Client: The target is the Protein NO VEIN C-terminal domain-containing protein from Campylobacter.

Target sequence: MSSFLIKDYELKQELSEFLDFKLETSFIKRIATGKAAENYFLHNFKKHFANFNVLDVREFGCGFDFKLTLKNQQICVEVKGLNENKGQFLLTQKEFEMADKLKENYCLFIVRNLKEKPKESLFFQPLNRFKLKEQNIKIVQKSYQGVL

Starting minibinder: GDEVADYIFNVADADPEALRTGEISPSLARRMQARLEEMLAQLAAQGVDLDEVFERAKRRIRDEPGYSPELRLAAADILHQATVEVKRRIAAAQ

The two are predicted to dock like this:
Amino acid sequence: MSSFLIKDYELKQELSEFLDFKLETSFIKRIATGKAAENYFLHNFKKHFANFNVLDVREFGCGFDFKLTLKNQQICVEVKGLNENKGQFLLTQKEFEMADKLKENYCLFIVRNLKEKPKESLFFQPLNRFKLKEQNIKIVQKSYQGVL
Amino acid sequence: GDEVADYIFNVADADPEALRTGEISPSLARRMQARLEEMLAQLAAQGVDLDEVFERAKRRIRDEPGYSPELRLAAADILHQATVEVKRRIAAAQ
Repeated sequence: MSSFLIKDYELKQELSEFLDFKLETSFIKRIATGKAAENYFLHNFKKHFANFNVLDVREFGCGFDFKLTLKNQQICVEVKGLNENKGQFLLTQKEFEMADKLKENYCLFIVRNLKEKPKESLFFQPLNRFKLKEQNIKIVQKSYQGVL
Repeated sequence: GDEVADYIFNVADADPEALRTGEISPSLARRMQARLEEMLAQLAAQGVDLDEVFERAKRRIRDEPGYSPELRLAAADILHQATVEVKRRIAAAQ
């Protein structure tokens, strides 16, 4: 399983690549939505996780964004964002593996309605709550260089 | 910053099981945390900002080659718990 990034969205790429352009646009919107959701989590998590200490591990490649601890309790949180009240989300292979390993100690924290009035939904042990479809994503990167 | 990460790497390098599995035993984790608390308390007594020490060490744990993601997470978690505890003790003493 793998996913790849597409960063080329120049409109003159129109020939047979219209579908790839739409995928690039959706990916860019998901990056911005993801960052907004993570900020929302950091500002709002205490109403769900009072007194927990938060370790930010977003750059560790470990299959979740934050590790929350309180005494002998540990919860690993993956944050996803949706612009609307419903929509699709993706788990990477590592996120799926860790959700499977950690069971009820893995929380999918979905921030919905990010365009207007954000609300969160929490799903502990998310693999038991969603029927996830495996998919392979092939991403083609194009760029056009000019020289002065 | 550097001495905290160096200690963590020295302990990890001396533990073939942790290197192989990415897991640190509970007894080793407790010993590491106790030693890190001692080091962090000494740094705080010297006026060093513990948040800066923690973030610097976390970056080194993230970036040092040769460790599994699981071991990096375990090490960062132990360091985080040590940092939280020393800050708690300092706050309680004031």

Consultant: All structures and binding effects here come from computation, not measurement.

Client: If P69→S were the only difference from the starting binder, would binding remain the same?

Consultant: Yes, it is predicted to stay about the same. In the binder's fifth helix, proline only grazes target F60 and G61, and serine does likewise while also brushing target K94. The starting design remains the incumbent.

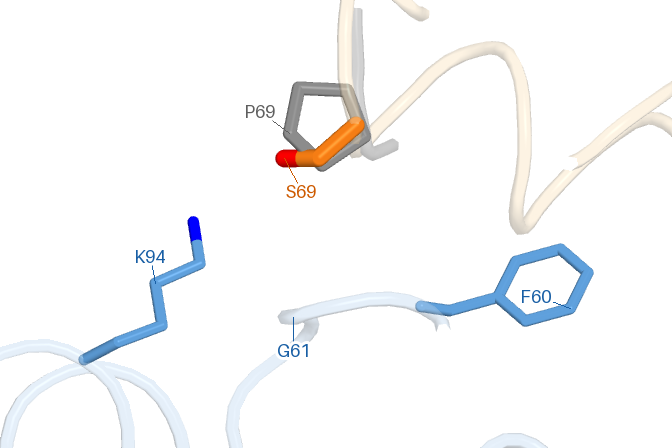
P69→S, with the old side chain gray, the new one orange, and target F60, G61 and K94 blue. The close-ups each come from a single predicted structure, whose polar contacts are dashed; a bond that most other predictions lack is treated as absent in the text.

Client: Classify the effect of H80→V on binding as increased, decreased or unchanged.

Consultant: Greatly decreased, in the prediction. The fifth-helix histidine rests against N53 and L55 on a target strand, whereas the valine variant has no reliable pose. Valine may be too short to cover that surface.

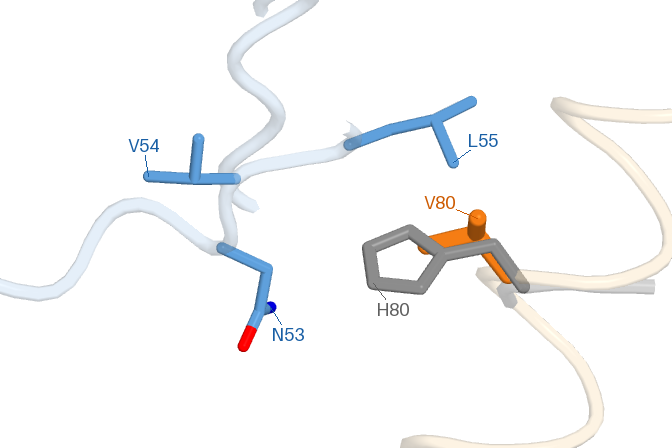
H80→V overlaid on the incumbent's pose, beside target N53, V54 and L55.

Client: Will the target be bound less tightly after R72→F?

Consultant: Yes, predicted binding is much weaker. This arginine, also in the fifth helix, lies against target loop residue F60. With phenylalanine the binder cannot be placed confidently, which suggests that an aromatic ring is no substitute for the flexible, charged chain.

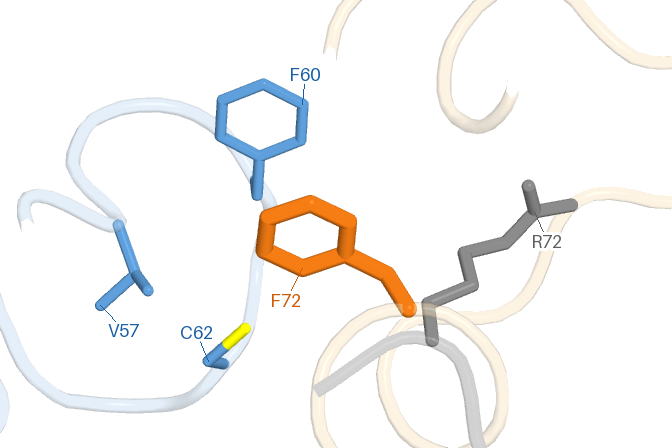
R72→F near target V57, F60 and C62.

Client: Tell me whether V84→K leaves binding better or worse than the incumbent's.

Consultant: Worse, as modelled. Late in the fifth helix, valine and lysine both sit against target N53, so the contacts don't explain the drop.

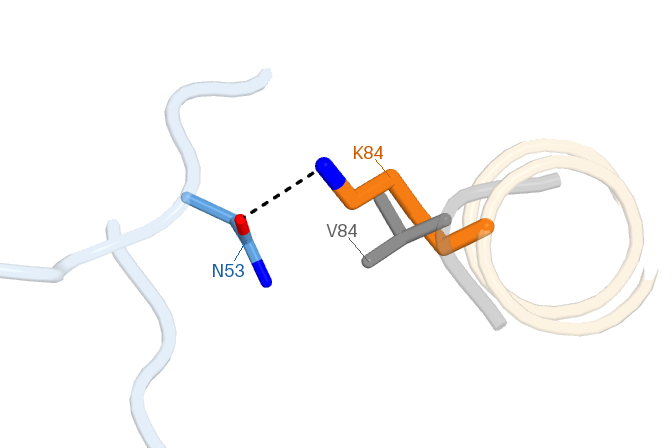
V84→K beside target N53.

Client: Tell me if E70→W compromises binding.

Consultant: Yes, computed binding is compromised. Early in the fifth helix, glutamate forms a salt bridge with K94 on a target helix. Tryptophan instead leans on target M98 and K101, which apparently fails to repay the lost charge pair.

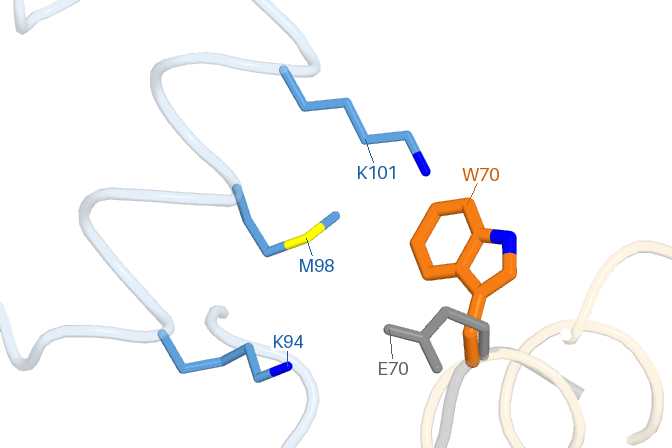
E70→W with target K94, M98 and K101.

Client: With E70→D as the only difference, would binding stay the same?

Consultant: No, it is predicted to increase. Aspartate keeps the bridge to target K94, while binder loop residue E23 gains one to target K101 and binder P69 settles against target G61. The shorter acid may draw the surfaces closer. This variant becomes the incumbent.

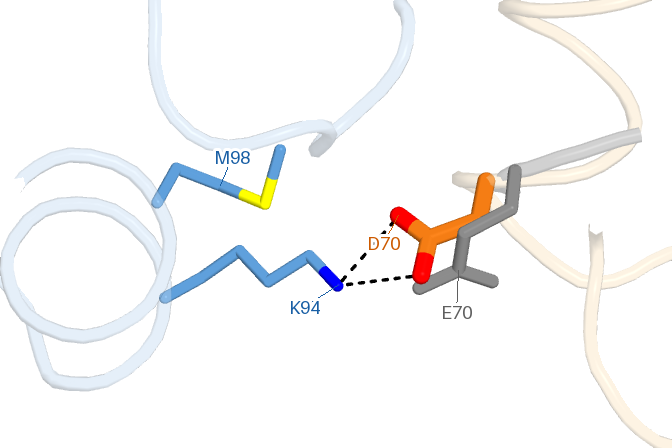
E70→D with target K94 and M98.

Client: How would you classify the effect of V84→S?

Consultant: Predicted binding decreases. Serine scarcely reaches target N53, where valine fits snugly, and binder Q81 loses its packing against target T69. The smaller side chain probably loosens this end of the helix.

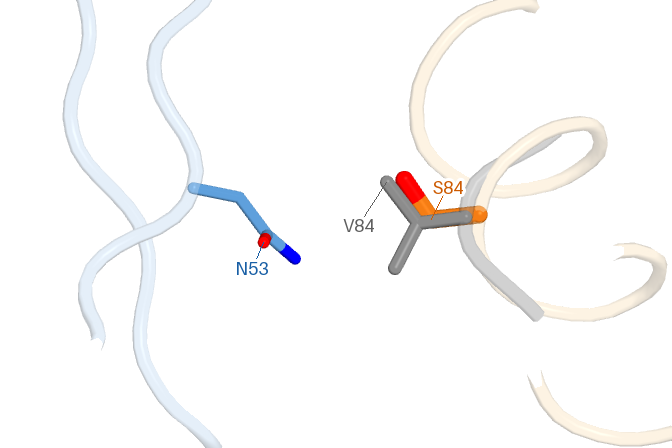
V84→S beside target N53.

Client: Is the target held less tightly after A76→S?

Consultant: Yes, less tightly, by computation. Either residue meets target F60 from the fifth helix, so the contacts offer no clear cause. A hydroxyl may be unwelcome against that nonpolar ring.

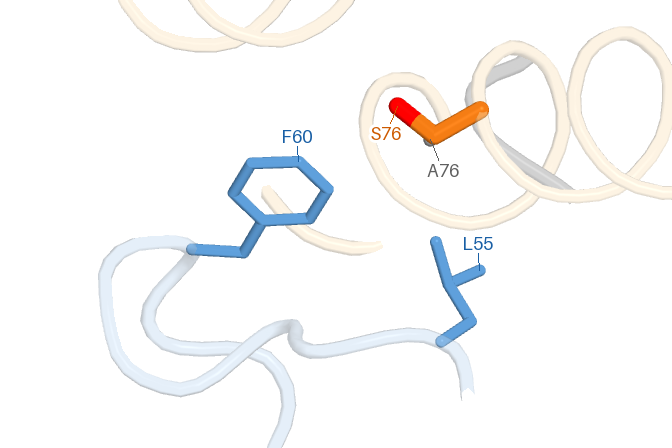
A76→S near target L55 and F60.

Client: Does L73→Q leave binding better or worse?

Consultant: Far worse, according to the prediction. From the fifth helix, leucine nestles among target loop residues V57, C62 and F64, while the glutamine variant finds no dependable pose. A polar amide likely suits this hydrophobic patch poorly.

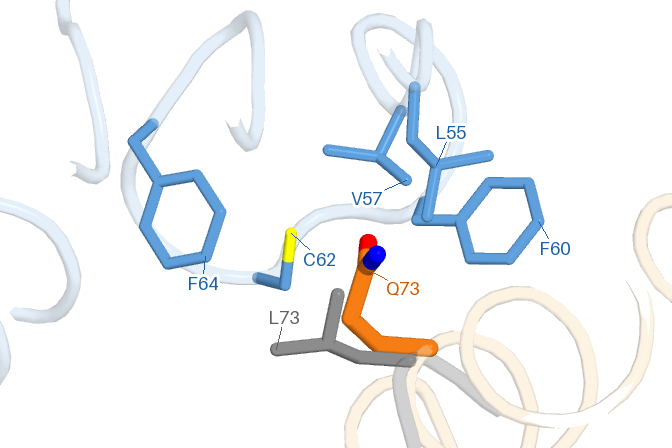
L73→Q overlaid on the incumbent's pose, with target L55, V57, F60, C62 and F64.

Client: Does D70→N compromise binding?

Consultant: Yes, modelled binding suffers severely. The salt bridge to target K94 dwindles to a glancing touch, and binder P69 no longer presses on target G61. Since asparagine is nearly aspartate's size, the charge appears to be what matters.

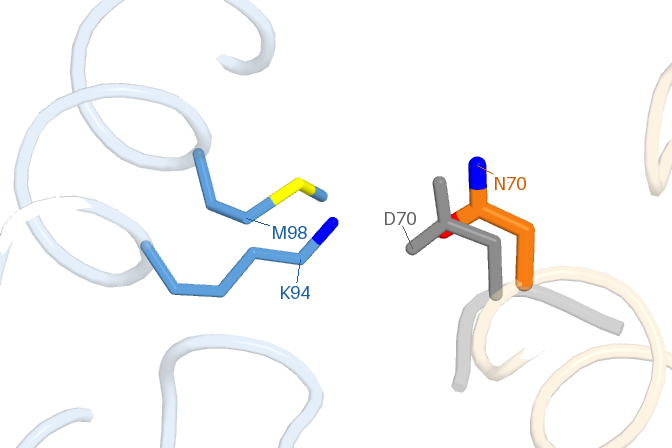
D70→N with target K94 and M98.

Client: If V84→T were the only change to the incumbent, would binding hold steady?

Consultant: No, it is expected to decrease. Threonine only skims target N53, and binder Q81 loses both its hydrogen bond and its packing with target T69. Valine's branched shape seems insufficient once a hydroxyl replaces a methyl.

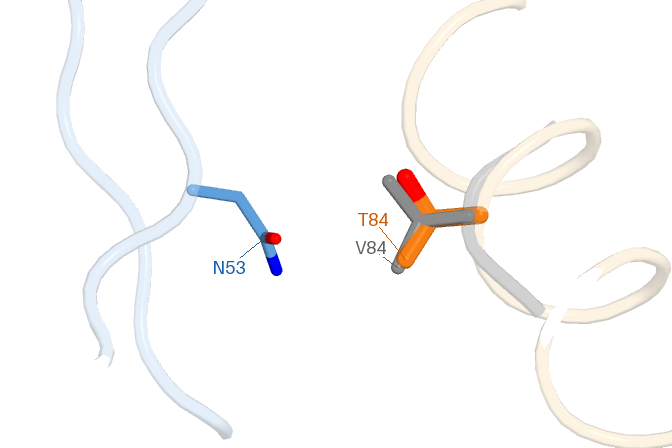
V84→T beside target N53.

Client: Is binding increased, decreased or unchanged by Q81→D?

Consultant: Decreased, as computed. The fifth-helix glutamine lies against and hydrogen-bonds to target strand residue T69. Aspartate makes no lasting contact with the target, perhaps because it lacks both the reach and the amide donor.

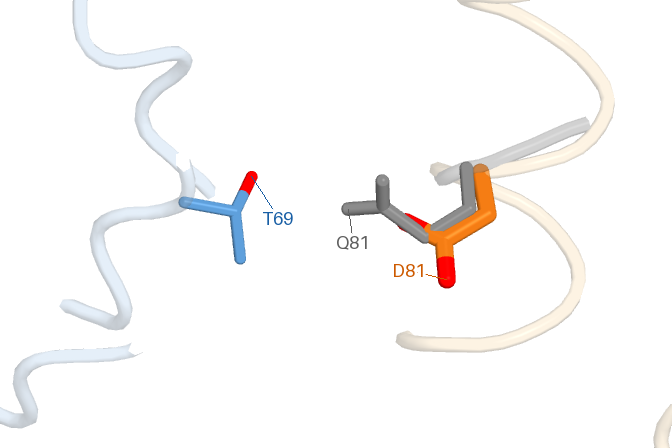
Q81→D near target T69.

Client: Will the target be bound less tightly after L73→F?

Consultant: No, more tightly, the prediction says. Phenylalanine retains leucine's contacts with target V57, C62 and F64 and extends to target K67. The larger ring plausibly fills the patch better, although binder Q81 gives up its packing against target T69. This variant, which also carries D70, is the new incumbent.

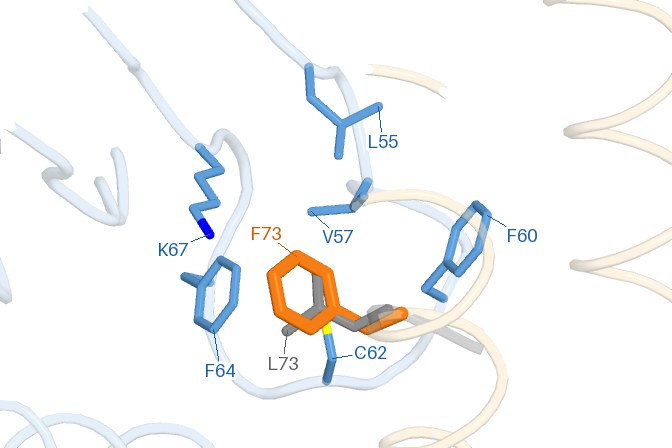
L73→F among target L55, V57, F60, C62, F64 and K67.

Client: Is binding better or worse than the incumbent's with K58→N?

Consultant: Much worse, as modelled. From the binder's fourth helix, lysine hydrogen-bonds to the backbone of target D56 and lies along target F60. Asparagine loses the bond and hardly meets the ring, presumably because it is too short.

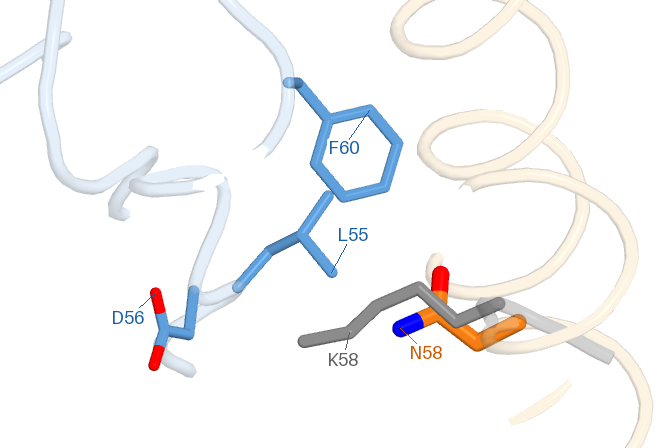
K58→N with target L55, D56 and F60.

Client: Tell me if D70→P compromises binding.

Consultant: Yes, predicted binding falls sharply. Proline loses the bridge to target K94 and keeps no stable contact, and binder E23 loses its bridge to target K101. Besides removing the charge, proline may distort the local backbone.

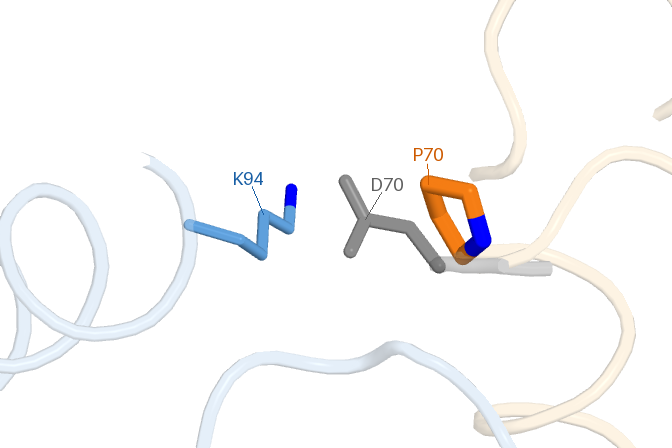
D70→P beside target K94.

Client: Which design comes out best overall?

Consultant: The one carrying E70→D/L73→F. It is predicted to bind far better than the start, with a confidently modelled interface.

Final sequence: GDEVADYIFNVADADPEALRTGEISPSLARRMQARLEEMLAQLAAQGVDLDEVFERAKRRIRDEPGYSPDLRFAAADILHQATVEVKRRIAAAQ

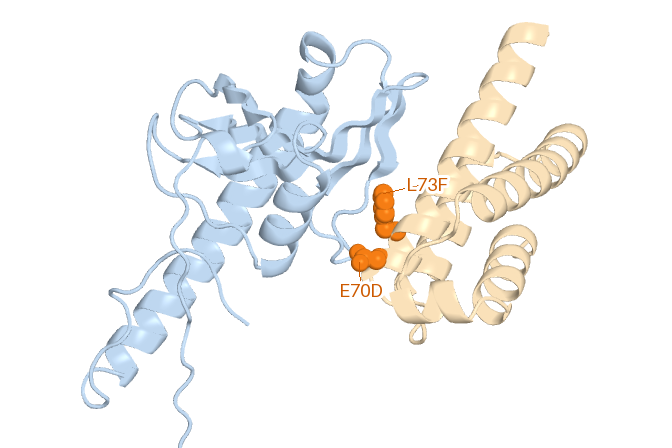
The final complex, with the target pale blue, the binder pale orange and the E70→D/L73→F side chains as orange spheres.

Client: What does this target want from a binder?

Consultant: The predictions favor a large hydrophobic side chain at binder position 73, against target V57, C62 and F64, with phenylalanine ahead of leucine. At binder position 70 they favor an acid facing target K94, with aspartate ahead of glutamate.

Around target F60, they favor keeping the binder's long, basic K58 and R72 and its small, nonpolar A76. Along the target's strands, binder H80, Q81 and V84 outperform every replacement tried. The final model also pairs binder E23, R62 and D77 with target K101, E59 and K67, respectively, and rests binder F54 on target L55, though no edit tests those binder positions.

The predictions disfavor removing the charge at binder position 70, putting polar groups at 73, 76 or 84, shortening the side chains at 58, 80 or 81, and placing phenylalanine at 72.